Client: The target is 50S ribosomal protein L18e, from Archaea: MTKTNKEVLQMITNLKNMESKLISRVADEISRTGKKGREVNLTRLNRFTKENETIIVPGKVLGGGDIDHKITISALKFSRGALSKLEKSGSKIVPLYELMKEPVQGKKIRIIG

The starting minibinder is: HHHEEREELLRRLIREIIRLIRSAQRLFRKIRRRRENGEEVDPGDYERLFALLEAIAEKLDQAEALANQ

Structure prediction before any mutation:
Amino acid sequence: MTKTNKEVLQMITNLKNMESKLISRVADEISRTGKKGREVNLTRLNRFTKENETIIVPGKVLGGGDIDHKITISALKFSRGALSKLEKSGSKIVPLYELMKEPVQGKKIRIIG
Amino acid sequence: HHHEEREELLRRLIREIIRLIRSAQRLFRKIRRRRENGEEVDPGDYERLFALLEAIAEKLDQAEALANQ
């Protein structure tokens, strides 16, 4: 009676696991170790981003330089100086999963690294 | 009768999810290869990958809801 339904539910579970593993691999790829990963300072962010852009840095954001506009940003790590200056500029620091769950309509996600 | 239509819709939805997962995997491998080679990755490819992942999650939710009804 419910044999077909049970098989479908098991398949859906398998597909959810596959997608979850893929998301994990994407997150790992975006994040790099400090020695091989991207280290991006605020001077670079200020130069290559515009106000209200959504940014992913696959690595660490360093506090060198300044940023004069607000962005929404996700990265693996932030230095203390970077956190302070980003907060001062009105920028939002968000985890990657929040960007994936609720993308801003009409906005594009930029990767800096 | 309605059960048969539900099963048909569900089967179709699952095929689409599998297709989208395969597309996302292909795109991810392309992105990874370029990063490993030290090449710049097209920002559009990241946008497309994230859009695929979101679509997969939405369709999985739909499939689960349909299967439980």
């Amino acid at each position: 009676m419910t044999k077909t339904n049970k098989e479908v539910l098991q398949m859906i579970t398998n597909l959810k696991n596959m997608e979850s593993k893929l998301i994990s691999r994407v997150a790992d790829e975006i994040s790099r170790t400090g020695k091989k990963g991207r280290e991006v300072n605020l001077t670079r962010l200020n130069r290559f981003t515009k106000e209200n852009e959504t940014i992913i840095v696959p690595g660490k954001v360093l506090g060198g330089g300044d940023i004069d506009h607000k962005i929404t940003i996700s990265a693996l790590k932030f230095s203390r100086g970077a956190l302070s200056k980003l907060e001062k500029s009105g920028s939002k620091i968000v985890p990657l999963y929040e960007l994936m769950k609720e993308p801003v309509q009409g906005k594009k996600i930029r990767i800096i690294g | 009768h309605h059960h048969e239509e539900r099963e048909e819709l569900l089967r179709r939805l699952i095929r689409e999810i599998i297709r989208l997962i395969r597309s996302a995997q292909r795109l991810f491998r392309k992105i990874r290869r370029r990063r490993e080679n030290g090449e710049e990755v097209d920002p559009g490819d990241y946008e497309r990958l994230f859009a695929l992942l979101e679509a997969i999650a939405e369709k999985l939710d739909q499939a689960e809801a349909l299967a439980n009804q």

Consultant: Every structure here, and every gain or loss of binding, is computed rather than measured.

Client: Does Phe28Tyr cost us any binding?

Consultant: Yes, predicted binding drops. In the binder's first helix, Phe28 lies against target Leu22, Arg25, Val26 and Glu29. Tyrosine loses Val26, so its hydroxyl may suit this partly greasy patch poorly.

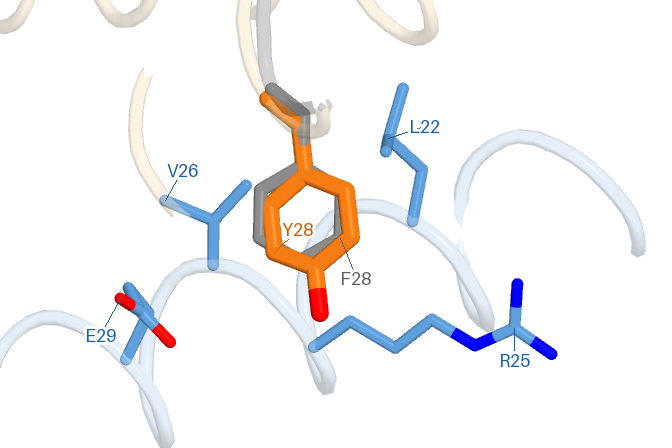
Phe28Tyr beside target Leu22, Arg25, Val26 and Glu29, with the old side chain gray, the new orange and target residues blue. Throughout, dashed lines are the polar contacts of just the one model drawn; the text follows the consensus of the predictions, so the two can differ.

Client: Is my colleague right that Leu49Thr/Ala67Asn binds more poorly than the template, our best design so far?

Consultant: Yes, by prediction. In the second helix, Thr49 still touches target Val26, while Asn67 trades target Leu9 for Val8 and a hydrogen bond to Asn5's backbone. Either substitution may weaken nonpolar packing.

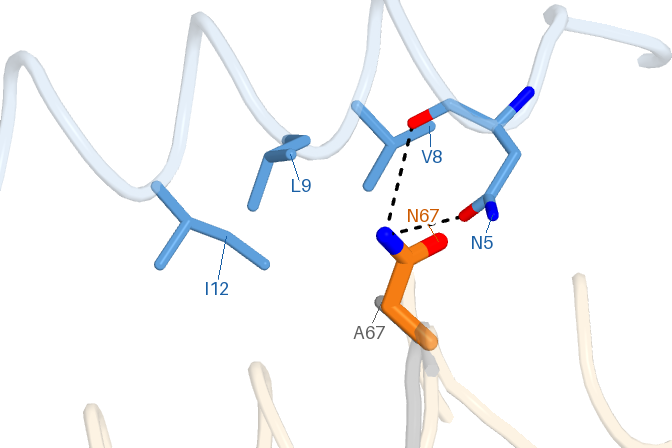
Ala67Asn with target Asn5, Val8, Leu9 and Ile12.

Client: Does Ile56Trp/Ala57Asn improve complementarity?

Consultant: No, modelled binding worsens sharply. Position 57 still only grazes target Glu19. Trp56 adds target Met18 and Leu22 to isoleucine's Glu19 contact, but binder Gln25 loses Leu22. Crowding is plausible, though neither substitution is isolated.

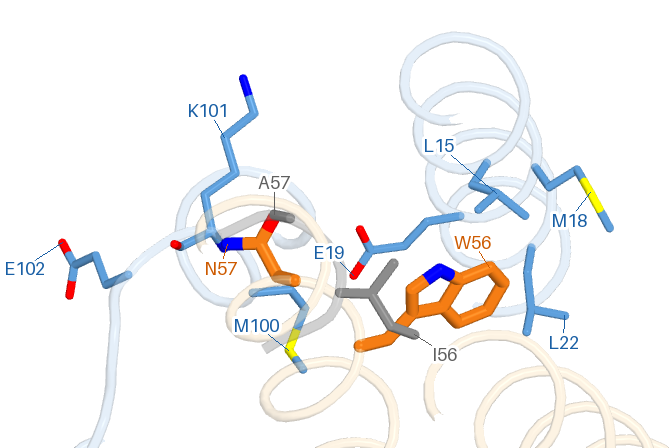
Ile56Trp/Ala57Asn near target Leu15, Met18, Glu19 and Leu22.

Client: What would you expect from Gly38Asp?

Consultant: Roughly unchanged binding. Neither residue at this binder loop position makes lasting contact with the target.

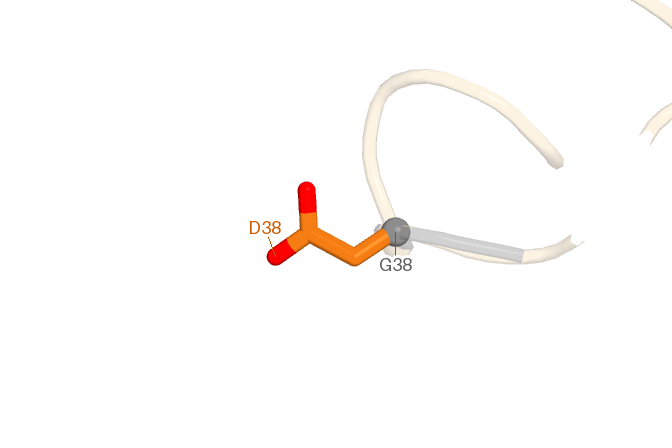
Gly38Asp, with no target residue close enough to draw.

Client: Is there a cost to Leu10Tyr/Ile14Val?

Consultant: Yes, binding is predicted to fall. In the first helix, Tyr10 keeps target Val8 and adds Ile12, while Val14 keeps target Met11 and adds Leu15. These extra contacts don't explain the loss.

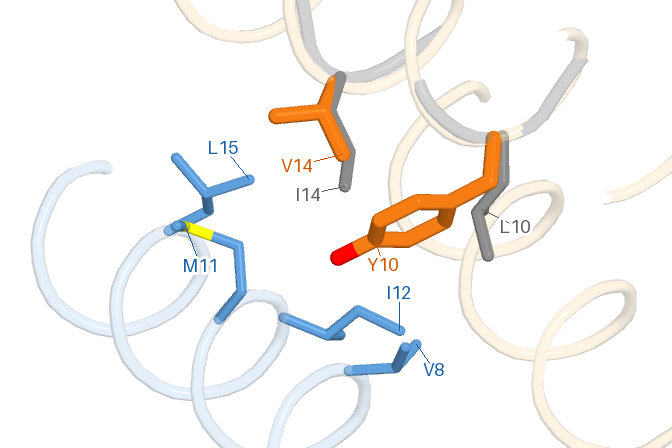
Leu10Tyr/Ile14Val with target Val8, Met11, Ile12 and Leu15.

Client: My colleague thinks Arg35Trp/Asn68Tyr binds less well. Is that true?

Consultant: No, computed binding is comparable. Binder Arg35 gives up its salt bridge and backbone hydrogen bond with target Glu29, and tryptophan rests against Glu29, Ile30 and Thr33. Binder Tyr68 meets target Leu9 more fully. New packing may offset the lost polar bonds.

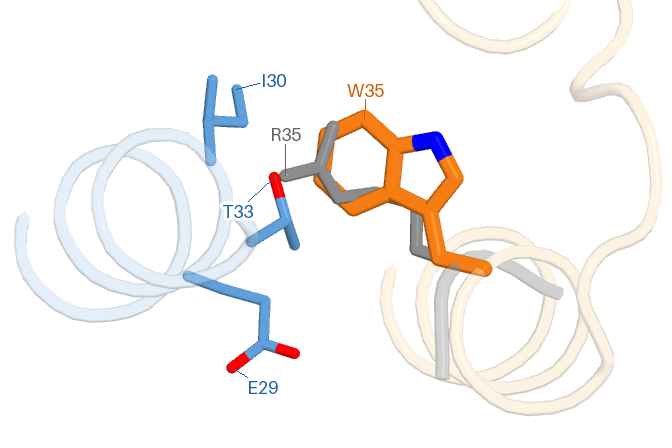
Arg35Trp with target Glu29, Ile30 and Thr33.

Client: Does Tyr46Phe make a better fit?

Consultant: No, predicted binding holds level. This second-helix ring keeps target Ile111 and adds Ile30, so the hydroxyl seems dispensable among these nonpolar neighbours.

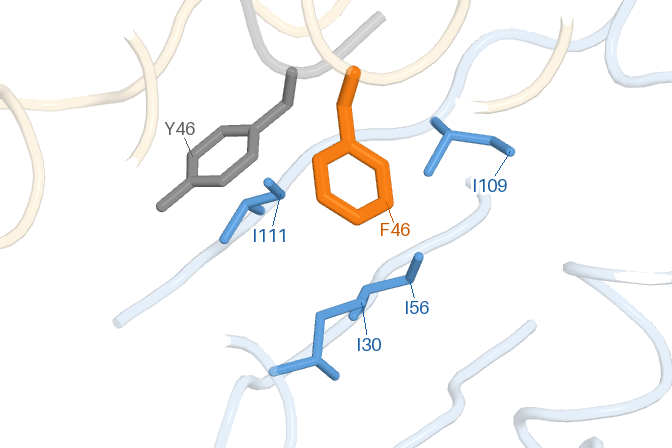
Tyr46Phe with target Ile30, Ile56, Ile109 and Ile111.

Client: What should happen with Ile21Lys/Phe28Ser?

Consultant: Expect much weaker binding, with no reliable placement of the binder. Lysine puts a charge where Ile21 skims target Leu15, Met18 and Leu22, and serine removes the ring covering target Leu22 and Val26. Either could be responsible.

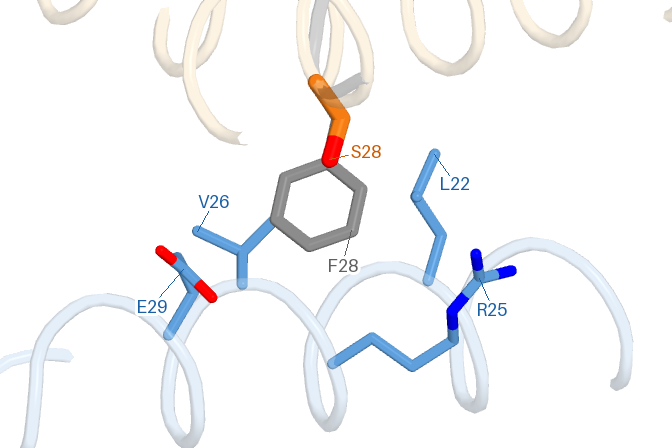
Phe28Ser laid onto the template's pose, with target Leu22, Arg25, Val26 and Glu29.

Client: Do we lose anything with Ile21Leu/Glu64Gln?

Consultant: No, modelled binding holds. Binder Leu21 stays hydrophobic and settles against target Met18 and Glu19. In the second helix, Gln64 replaces the salt bridge to target Lys16 with a hydrogen bond, preserving a polar partnership.

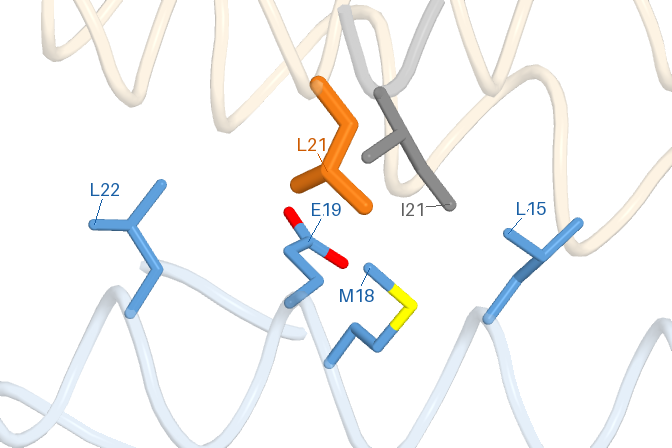
Ile21Leu with target Leu15, Met18, Glu19 and Leu22.

Client: Does Ala63Lys bind more poorly, as my colleague suspects?

Consultant: Yes, far more poorly in the prediction, and the binding arrangement becomes uncertain. Binder Ala63 sits against target Ile12, where a long, charged side chain probably finds neither room nor a partner.

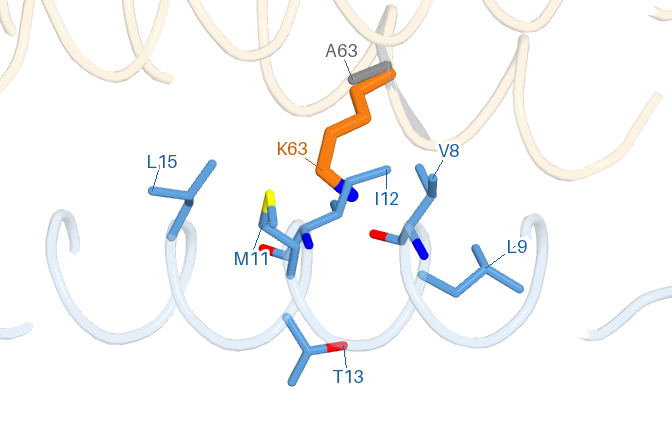
Ala63Lys laid onto the template's pose, with target Val8, Leu9, Ile12 and Leu15.

Client: Is complementarity better with Arg6Gly/Phe28Trp?

Consultant: No, computed binding worsens. Binder Trp28 keeps phenylalanine's partners, and position 6 loses only a glancing contact with target Asn5. Glycine may loosen the helix, or the larger ring may fit awkwardly.

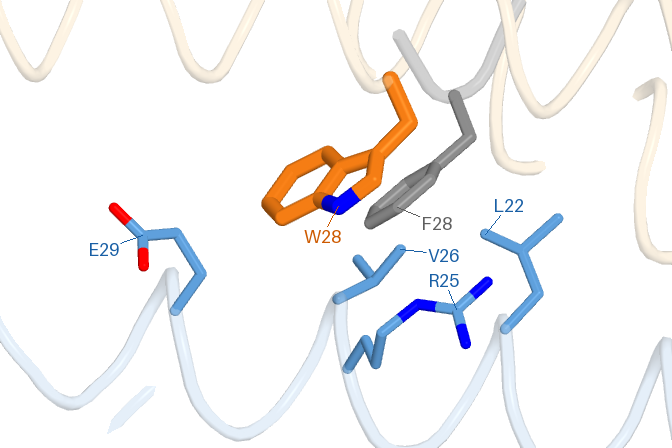
Phe28Trp with target Leu22, Arg25, Val26 and Glu29.

Client: What would you expect from Tyr46Trp/Ala57Ser?

Consultant: Stronger binding, probably, and this becomes the template. Binder position 46 shifts from target Ile111 to Ile30, while Ser57 brushes target Lys108 as well as Glu19. The broader ring may cover nonpolar surface better, but the credit cannot be divided.

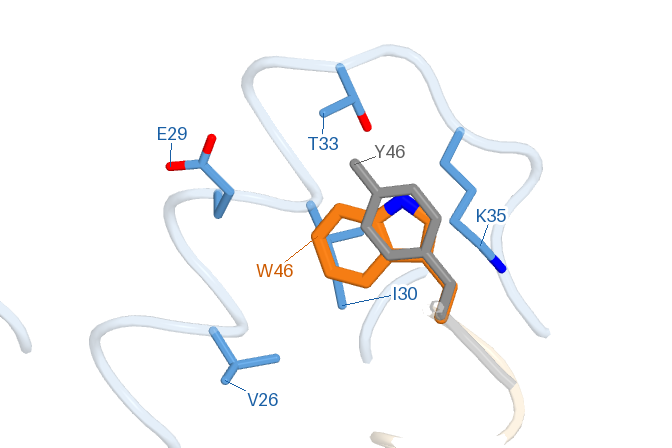
Tyr46Trp with target Val26, Glu29, Ile30 and Thr33.

Client: Does Pro43Ser cost us anything?

Consultant: No, predicted binding is about the same. Both proline and serine in this binder loop lack a steady target partner.

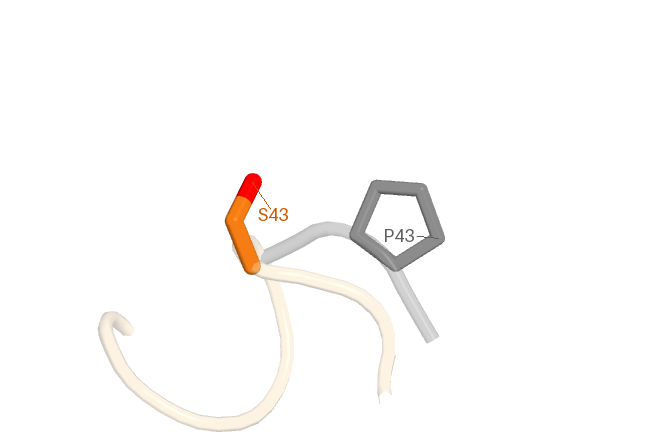
Pro43Ser, with no target residue near enough to show.

Client: Is it true, as my colleague thinks, that Phe50Ser binds less well?

Consultant: No, it is predicted to bind far more strongly, and becomes the template. In the second helix, Phe50 touches target Ile30, Arg38 and Pro58. Serine instead nestles against target Ile111 and hydrogen-bonds to its backbone. Binder Trp46 gains target Pro58 and Ile111, and binder Pro43 reaches target Arg38. Removing the ring seemingly lets its neighbours settle in.

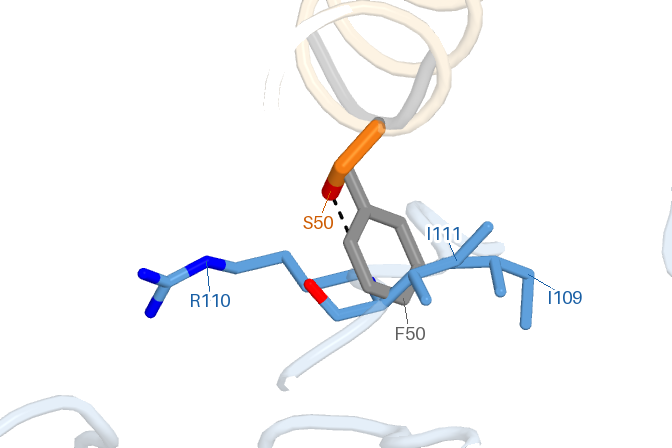
Phe50Ser with target Ile109, Arg110 and Ile111.

Client: Does Ile21Phe improve the fit?

Consultant: No, modelled binding falls steeply. Binder Ile21 now rests on target Leu15 and Met18, whereas phenylalanine meets Met18, Glu19 and Leu22. Binder Ile18 loses target Leu15 and binder Phe28 loses target Leu22, suggesting that the ring displaces its neighbours.

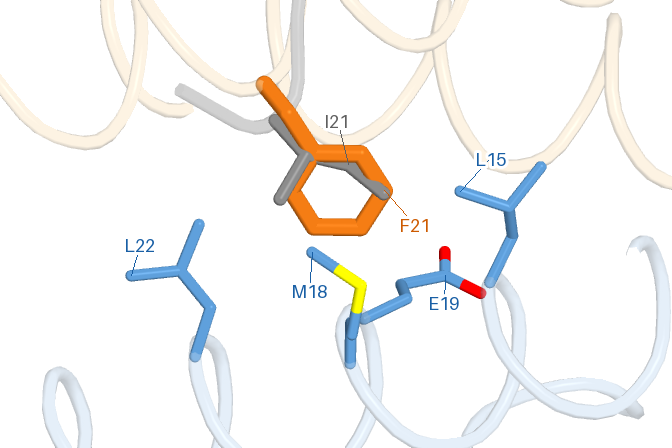
Ile21Phe with target Leu15, Met18, Glu19 and Leu22.

Client: What should Leu53Val do?

Consultant: Expect much weaker binding. Both second-helix residues touch target Ile23, so the contacts alone don't explain it. Valine is shorter and less suited to helices, and may fill the space poorly.

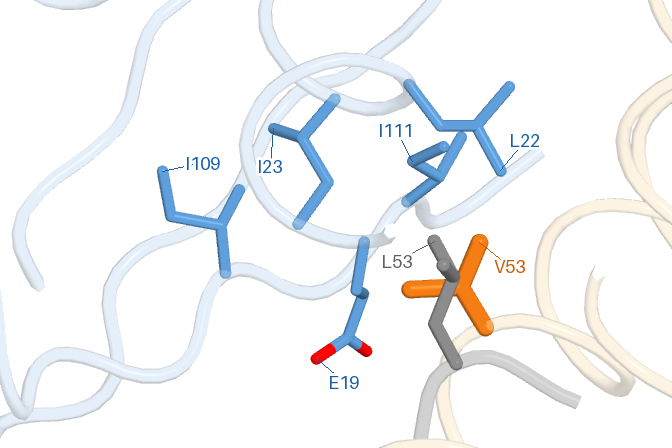
Leu53Val with target Glu19, Leu22, Ile23 and Ile111.

Client: Do we pay anything for Glu7Gln/Pro43Ser?

Consultant: No, predicted binding improves, and both substitutions join the template. Binder Glu7 only skims target Thr4, while glutamine hydrogen-bonds to target Asn5. Ser43 loosens the loop's contact with target Arg38, and binder Ser57 gains a hydrogen bond to target Glu19. Pro43Ser was neutral earlier, which points to Gln7, though the template has since changed.

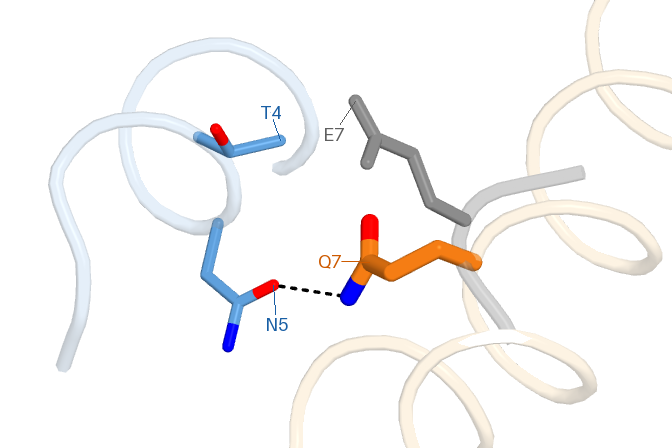
Glu7Gln with target Thr4 and Asn5.

Client: My colleague expects Phe28Pro/Glu54Arg to bind more poorly. Do you agree?

Consultant: Yes, computed binding declines. Binder Pro28 retains only target Arg25 and may distort the helix. Binder Glu54 forms a salt bridge with target Arg110; arginine pairs with target Glu53 instead, but puts like charge beside Arg110. Both substitutions could hurt.

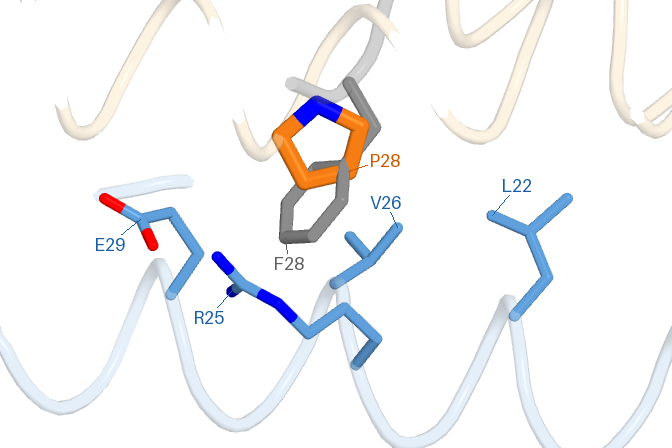
Phe28Pro with target Leu22, Arg25, Val26 and Glu29.

Client: Does Arg35Asn/Glu54Tyr improve complementarity?

Consultant: No, predicted binding worsens. Binder Asn35 hydrogen-bonds to target Glu29 and Thr33, but loses the Glu29 salt bridge and the bond to target Lys36's backbone. Binder Tyr54 lies against target Lys108 and Arg110 without glutamate's charge. The lost charge pairs may be the cause.

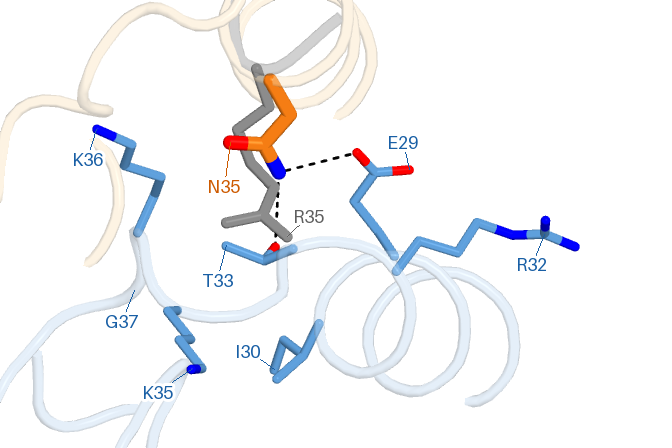
Arg35Asn with target Glu29, Thr33, Lys35 and Lys36.

Client: Which design is best overall?

Consultant: The one carrying Glu7Gln/Pro43Ser/Tyr46Trp/Phe50Ser/Ala57Ser, predicted to bind far better than the start: HHHEERQELLRRLIREIIRLIRSAQRLFRKIRRRRENGEEVDSGDWERLSALLEAISEKLDQAEALANQ

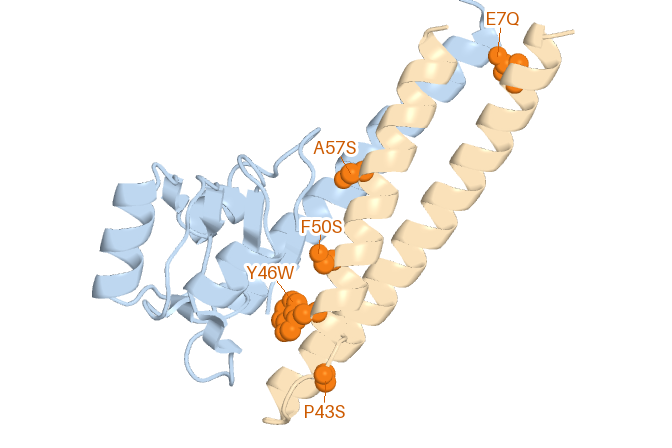
The final complex, target pale blue and binder pale orange, with side chains that differ from the start as orange spheres.

Client: What does this target want from a binder?

Consultant: The predictions favor closely sized hydrophobic side chains along the target's helices: binder Leu10 and Ile14 by Val8 and Met11, isoleucine or leucine at 21 by Met18, Phe28 over Leu22 and Val26, Leu53 against Ile23, and small Ala63 against Ile12. Near target Ile111, they favor binder Trp46 together with a small, hydrogen-bonding Ser50.

Around this core, they favor polar partners: binder Gln7 for target Asn5, Ser57 for Glu19, Glu54 for Arg110, and Arg35 for Glu29, although tryptophan at 35 is tolerated alongside Tyr68. Those preferences come from paired substitutions and are less certain.

They argue against phenylalanine at binder position 21 or 50, lysine at 63, valine at 53, and replacing Phe28. Extra contacts alone do not ensure better predicted binding.